Shaping a minibinder against the flagellar protein FliL

The chemical problem at this site is to satisfy the backbone of an exposed target strand while covering greasy side chains mixed in with charged ones. The target is FliL from Sphingomonadaceae, possibly just one domain of it, and the binder has 77 residues. Every structure here is predicted, and every verdict on binding is computed from those structures, not measured.

Target sequence: MSSCVPYRRVAAVLLLAAAVPVHGANTEPRKAAEVPPADASFVTMQSIDAPIVDAGRVDGVLHVTITVQAKSEDEAAALTKRMPELRAAALPATIEFARLRASRFAPVDVERLAATITLPVKRVDATVDKVLIVKVSATEA

Starting binder: MIRTLPSGRELEIVRAGEEVAITVATIRPGDPIPKWEQYLPDADSPAQMAHFRQQLERDGDPDVDQIIAYVEEFRAQ

Here is the predicted structure of the unmutated complex.
Amino acid sequence: MSSCVPYRRVAAVLLLAAAVPVHGANTEPRKAAEVPPADASFVTMQSIDAPIVDAGRVDGVLHVTITVQAKSEDEAAALTKRMPELRAAALPATIEFARLRASRFAPVDVERLAATITLPVKRVDATVDKVLIVKVSATEA
Amino acid sequence: MIRTLPSGRELEIVRAGEEVAITVATIRPGDPIPKWEQYLPDADSPAQMAHFRQQLERDGDPDVDQIIAYVEEFRAQ
């Protein structure tokens, strides 16, 4: 047990604490929850949560994640700016699909869901090349 | 196409126009409500397949490699 009490060893602990300069190297990118697509032509839409209604009650929630694909990076950047309009078109179509055709207990007709969303989205902006259904799932209300 | 994934989940792949409709589902005896997830990539588009794989990886899916392999097997038919 080396009980040599170099006054400096306590200072070394303080130096570690004092050697924590303001960690200012972009200390907190708030975008940690956002995951960009692998291809710059893909623009991710905030996921849509549509109620599954049965007998006047919300029986579940349909979760739909879509991405729009542009023909180029420049068009994708422009679509990113218009994402609120694209989502405003996709949202009512998804809600109607969930009310008419979705169940918490079984997978949906995902081809029909894609077709239902694609037309109103393309009406907003014709530079949308494809509407991709990235993922669909359901949970309890 | 119906397959069992290494995790024990069931995988179904069907042709859906130019895309493939993929369903992954689990039914457990103690849970009467199946947990299911669906995807709709164009299997003939390398860009869409890369995007699909990335989504599975982001979700931490335990069967990513095998799902991709079965989709490629389905496409080759």

Each candidate puts substitutions into the parent, the best binder so far, and is compared with it.

The first candidate combines E18F, Y39M and Q54D. In the parent, Glu18 forms a salt bridge with target Lys130, Tyr39 lies against target Lys135, and Gln54 grazes target Pro36. This variant is predicted to lose a great deal of affinity. It has no reliable bound arrangement, so contacts cannot identify the cause, and it is dropped.

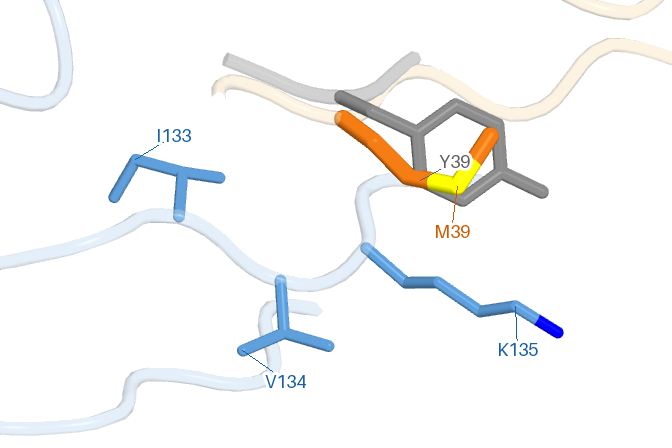
Y39M near target Ile133, Val134 and Lys135, with the old side chain gray, the new one orange and target residues blue. In every panel, a dashed line is a polar contact in that particular model; the text follows the consensus of the predictions, so the two can differ.

Next come Q38V, Y39R and D59G. Binder Gln38, on the strand that pairs with FliL, touches target Pro107 and hydrogen-bonds to the target backbone at Val108 and Val136. Binder Tyr39 and Asp59 both engage target Lys135. The thing to know about this set is that it greatly weakens the modelled interaction. No convincing complex emerges, perhaps because it adds a positive charge and removes a negative one beside that lysine.

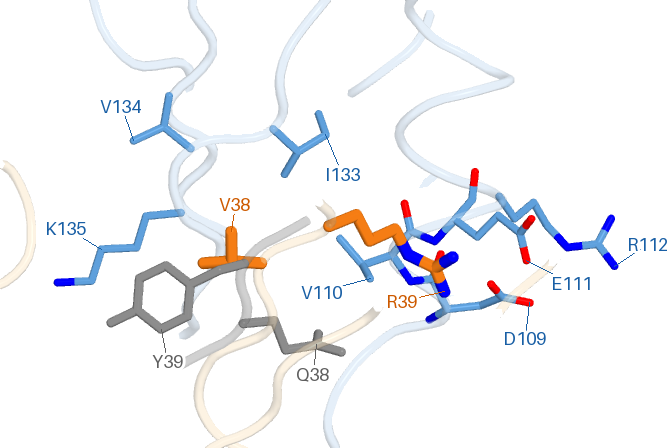
Q38V and Y39R laid onto the parent's pose, near target Val110, Glu111 and Lys135.

W36F changes a tryptophan on the same strand that hydrogen-bonds to the backbone of target Arg104 and spreads over target Ala106 to Val108 and Val136 to Ala138. Honestly, the mutant looks like a predicted improvement, and it becomes the parent. Phe36 keeps only target Ala106 and Pro107, while binder Gln38 picks up target Val110. My inference is that a less bulky side chain lets the strand settle better.

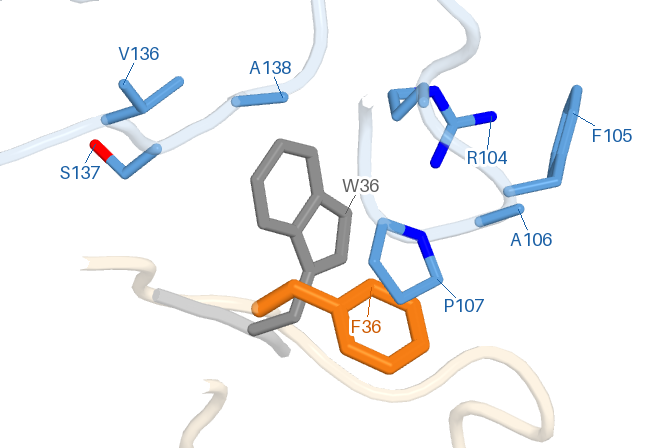
W36F among target Arg104 to Pro107 and Val136 to Ala138.

I27L, Q38N, Q54R and Q77A arrive together. Gln38 hydrogen-bonds to target Val108 and Gln54 now to target Asp39, while Ile27 and Gln77 have no lasting partners. Taken as a whole, the variant may well bind less tightly than the parent, going by the prediction. Asn38 loses the Val108 bond, although Arg54 forms a salt bridge with Asp39. No single substitution can be blamed, and none is kept.

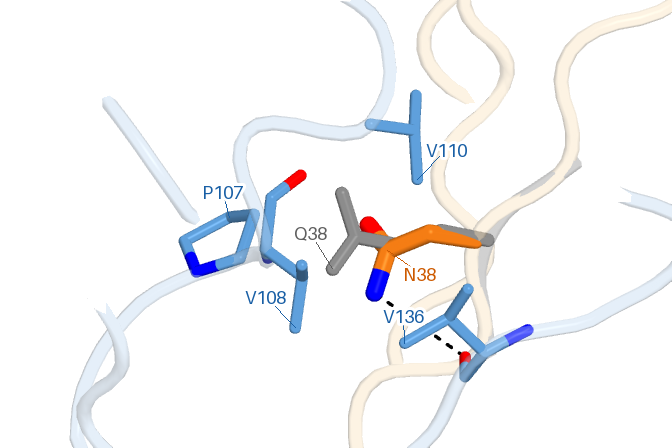
Q38N near target Pro107, Val108, Val110 and Val136, with the parent laid onto the new pose.

Of R15K, K35L, S45D and Q48H, only the last replaces a contact residue: helical Gln48 rests on target Leu132. This variant gains predicted affinity, and all four are carried forward. His48 touches target Phe42, Lys130 and Leu132 and hydrogen-bonds to target Gln69, while Leu35 brushes target Ala138 and Thr139. A ring that both packs and hydrogen-bonds plausibly suits this mixed patch, but its contribution is not isolated.

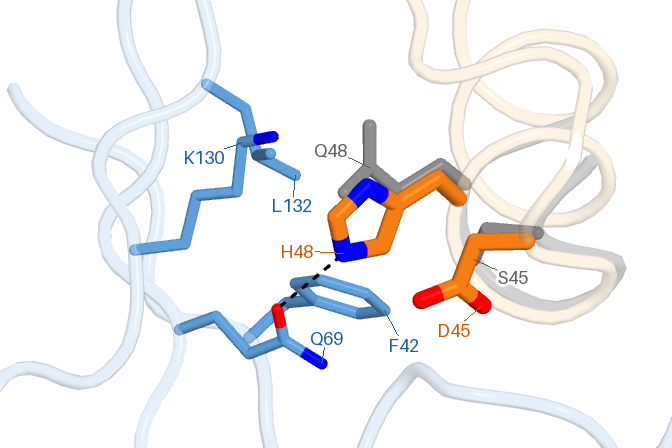
Q48H and S45D, with target Phe42, Gln69, Lys130 and Leu132.

Now consider A16L, F36M, Y39R and D59E. Ala16 meets target Glu111, Phe36 covers target Ala106 and Pro107, and Tyr39 and Asp59 share target Lys135. The main point is that the combination sharply weakens the predicted interaction. There is no dependable pose to inspect, though arginine beside that lysine is again a suspect.

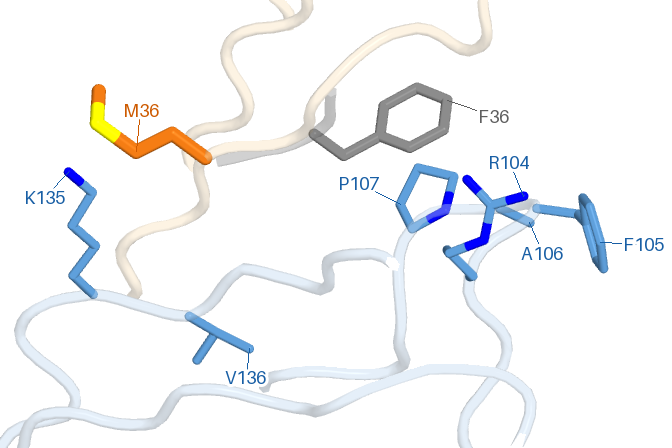
F36M laid onto the parent's pose, near target Arg104 to Pro107, Lys135 and Val136.

Y39F, P41F and Q55N alter the tyrosine on target Lys135, a strand proline without a steady partner, and a helical glutamine on target Val134. The mutant looks like a step forward in the model and takes over as parent. Phe39 touches both Val134 and Lys135, Phe41 reaches target Leu132, and Asn55 stays on Val134. Together they probably bury more of the target's greasy strand, outweighing a lost salt bridge between binder Glu19 and target Lys130.

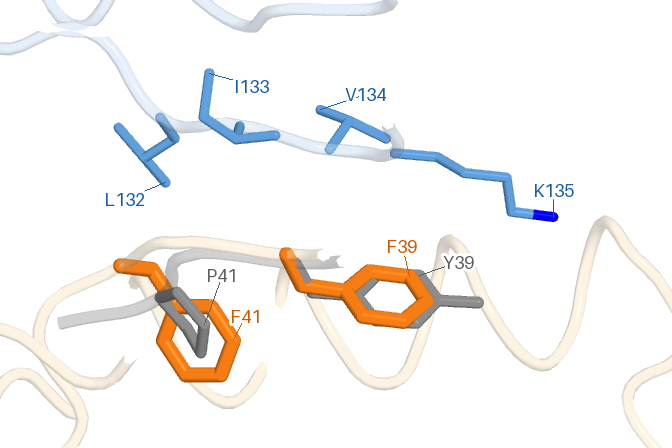
Y39F and P41F along target Leu132 to Lys135, with the previous parent laid onto the new pose.

L40Y replaces a leucine that sits against target Val110, Glu111 and Ile133 and pairs with the Ile133 backbone. Taken alone, it may well bind as tightly as the parent, by prediction, so Leu40 stays. Tyr40 keeps those contacts and adds target Ala114, suggesting spare room but little reward for filling it.

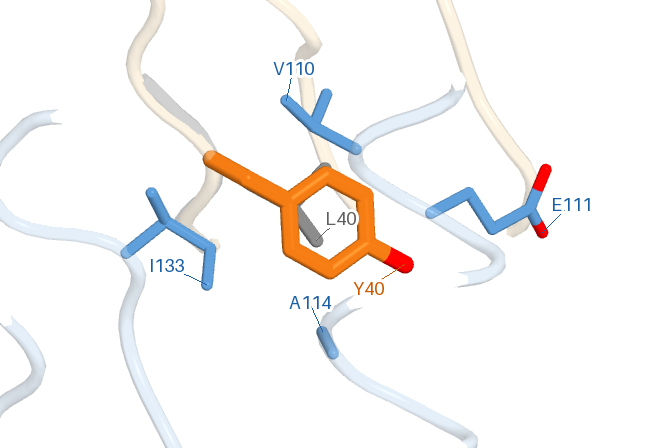
L40Y beside target Val110, Glu111, Ala114 and Ile133.

Q38R changes the glutamine that lies across target Pro107, Val108 and Val110. The variant keeps its computed affinity and is not adopted. Arg38 reproduces the packing and the hydrogen bonds to the target backbone, probably because it too offers a long stem ending in a donor.

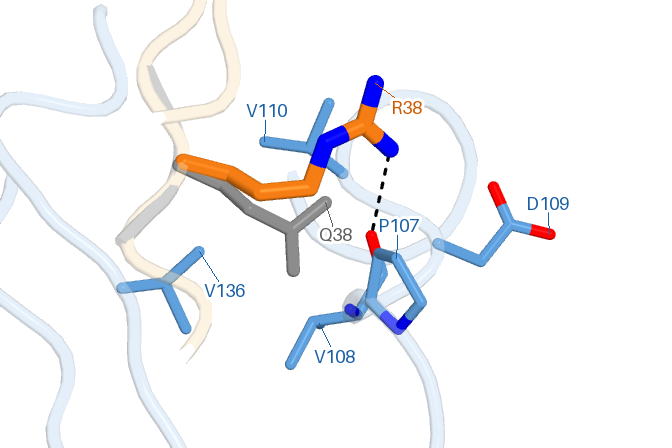
Q38R with target Pro107 to Val110 and Val136.

F36Y adds a hydroxyl to the ring that now touches target Tyr7, Ala106 and Pro107. The thing to know is that it leaves the predicted interaction about where it is. Tyr36 loses Tyr7 but holds the other two, which seem to matter more. The parent is unchanged.

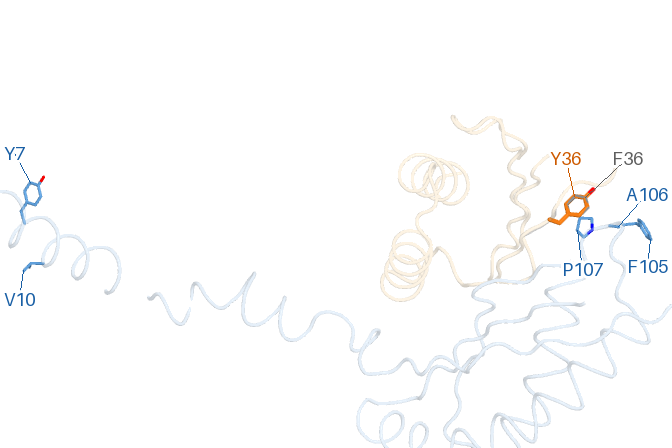
F36Y near target Tyr7, Val10, Ala106 and Pro107.

T23S, Q38M and A47G affect a threonine on target Pro107, the glutamine bonded to target Val108, and an alanine on target Asp39 and Phe42. Honestly, the modelled result looks like a wash, and the parent stays. Ser23 loses contact and Gly47 only skims its partners. Met38 retains the packing and backbone pairing without the Val108 hydrogen bond, so that bond appears dispensable.

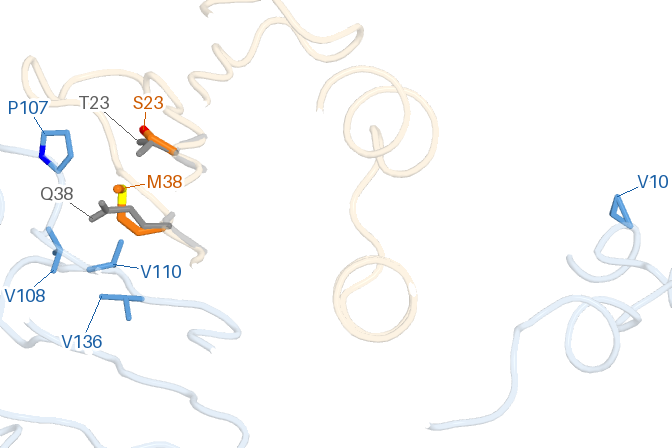
Q38M and T23S with target Pro107, Val108, Val110 and Val136.

P6K, E10T and F36R replace a loop proline without steady contacts, a glutamate on target Val10, and the ring on target Tyr7, Ala106 and Pro107. As a set, they are expected to bind about as tightly as the parent, and are not kept. Thr10 lets go of Val10, but Arg36 still covers Ala106 and Pro107, presumably with its aliphatic stem.

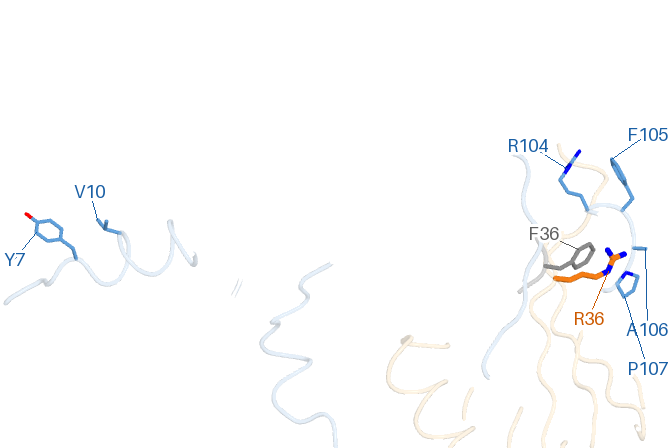
F36R near target Tyr7, Arg104, Ala106 and Pro107.

E10I, F36N and Q38I revisit the residues on target Val10 and the target's Ala106 to Val110 stretch. This variant loses predicted affinity and is discarded. The binder shifts, Ile10 finds no partner and Asn36 makes only glancing contact, although Ile38 stays packed. Asparagine may be too short and polar for this patch, but the other substitutions could contribute.

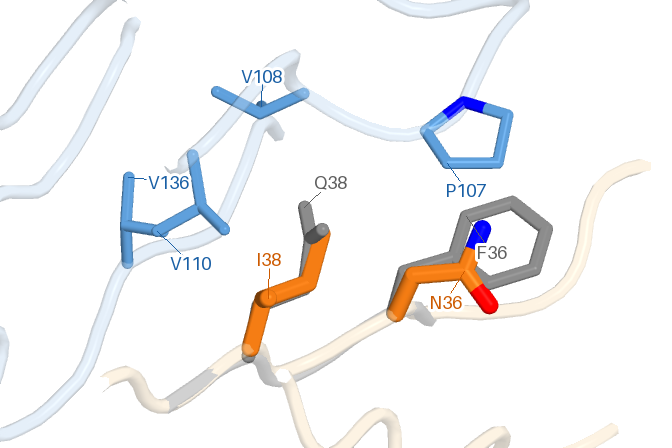
Q38I and F36N near target Pro107, Val108, Val110 and Val136, with the parent laid onto the new pose.

Another candidate carries E10F, I27V and H51I. Glu10 touches target Val10, Ile27 has no regular partner, and helical His51 rests on target Phe42 and Thr67, hydrogen-bonding to the latter. What matters is that the computed interaction weakens greatly. The pose moves, Phe10 and Val27 make no steady contact, and Ile51 meets target Asp39 and Phe42 but not Thr67. Losing that polar anchor is a likely, though unisolated, cause.

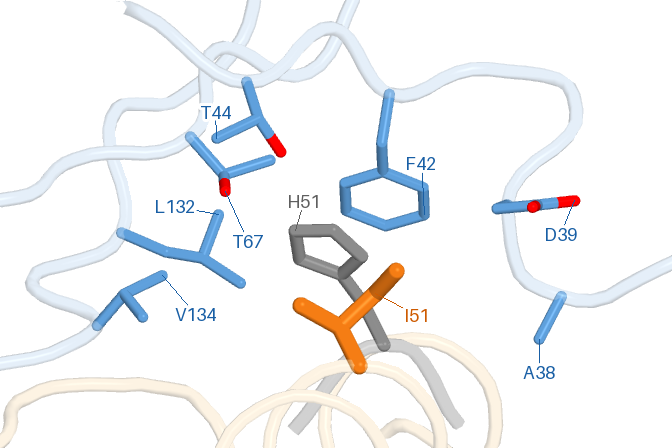
H51I among target Asp39, Phe42, Thr44 and Thr67.

T26Y comes with three reversions, F36W, F39Y and N55Q. Thr26 has no stable contact, Phe36 covers target Tyr7, Ala106 and Pro107, and Phe39 and Asn55 share target Val134. In the prediction, this mutant looks like a step backward. Tyr26 stays unengaged, Tyr39 and Gln55 keep their partners, and Trp36 again extends to target Val136 to Ala138. That fits the earlier preference for phenylalanine over tryptophan, though the contacts alone do not explain it.

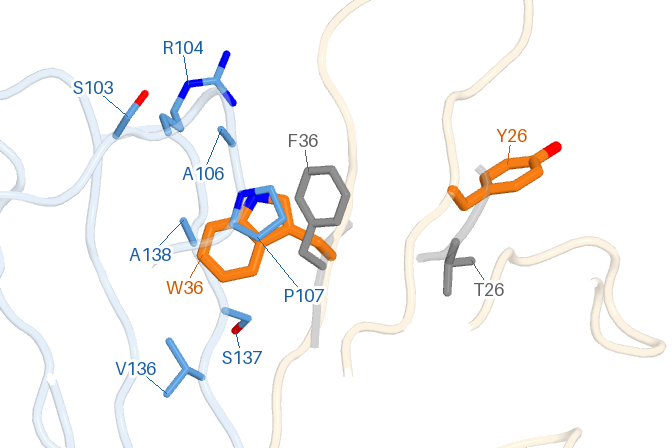
F36W and T26Y with target Arg104, Ala106, Pro107 and Val136 to Ala138.

E10D shortens the glutamate touching target Val10. Taken alone, it may well match the parent's predicted binding, and it is not adopted. Asp10 loses the contact, which therefore seems to contribute little.

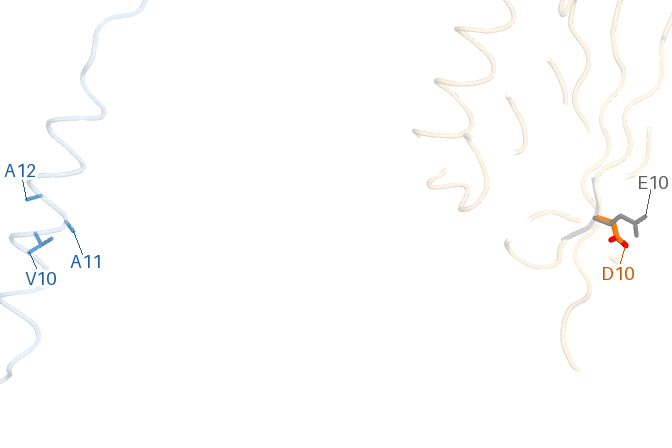
E10D near target Val10, Ala11 and Ala12.

The best design overall carries R15K, K35L, W36F, Y39F, P41F, S45D, Q48H and Q55N. Its interface is confidently modelled, and it is predicted to bind far better than the starting binder.

Final binder: MIRTLPSGRELEIVKAGEEVAITVATIRPGDPIPLFEQFLFDADDPAHMAHFRQNLERDGDPDVDQIIAYVEEFRAQ

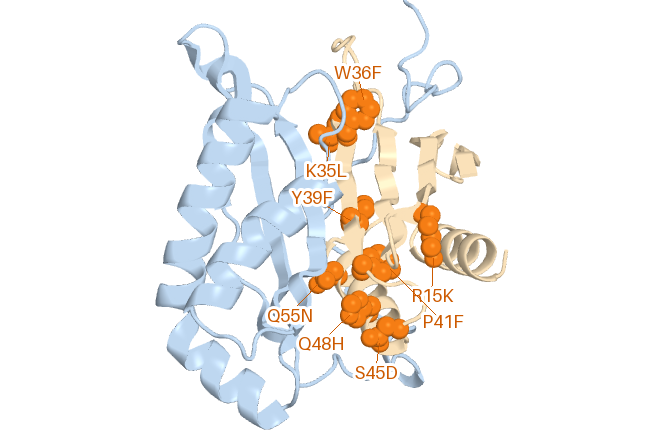
The whole final complex, with the target pale blue, the binder pale orange and side chains that differ from the start as orange spheres.

The predictions favor a binder strand whose residues 38 and 40 pair with the backbone of target Val136 and Ile133. Binder position 36 should cover target Ala106 and Pro107, with phenylalanine, tyrosine or apparently arginine. Position 38 accepts long side chains such as glutamine, arginine or methionine, and position 40 takes leucine or tyrosine. Phenylalanines at 39 and 41, favored as a set with Asn55, cover target Leu132 and Val134.

Around that strand, the favored design has histidines at 48 and 51 that touch target Phe42 and hydrogen-bond to target Gln69 and Thr67, plus acids at 37 and 59 facing target Lys135. The models argue against tryptophan at 36. With less certainty, since these come only in combinations, they also argue against asparagine at 36, shorter side chains at 38, arginine or methionine at 39, and isoleucine at 51.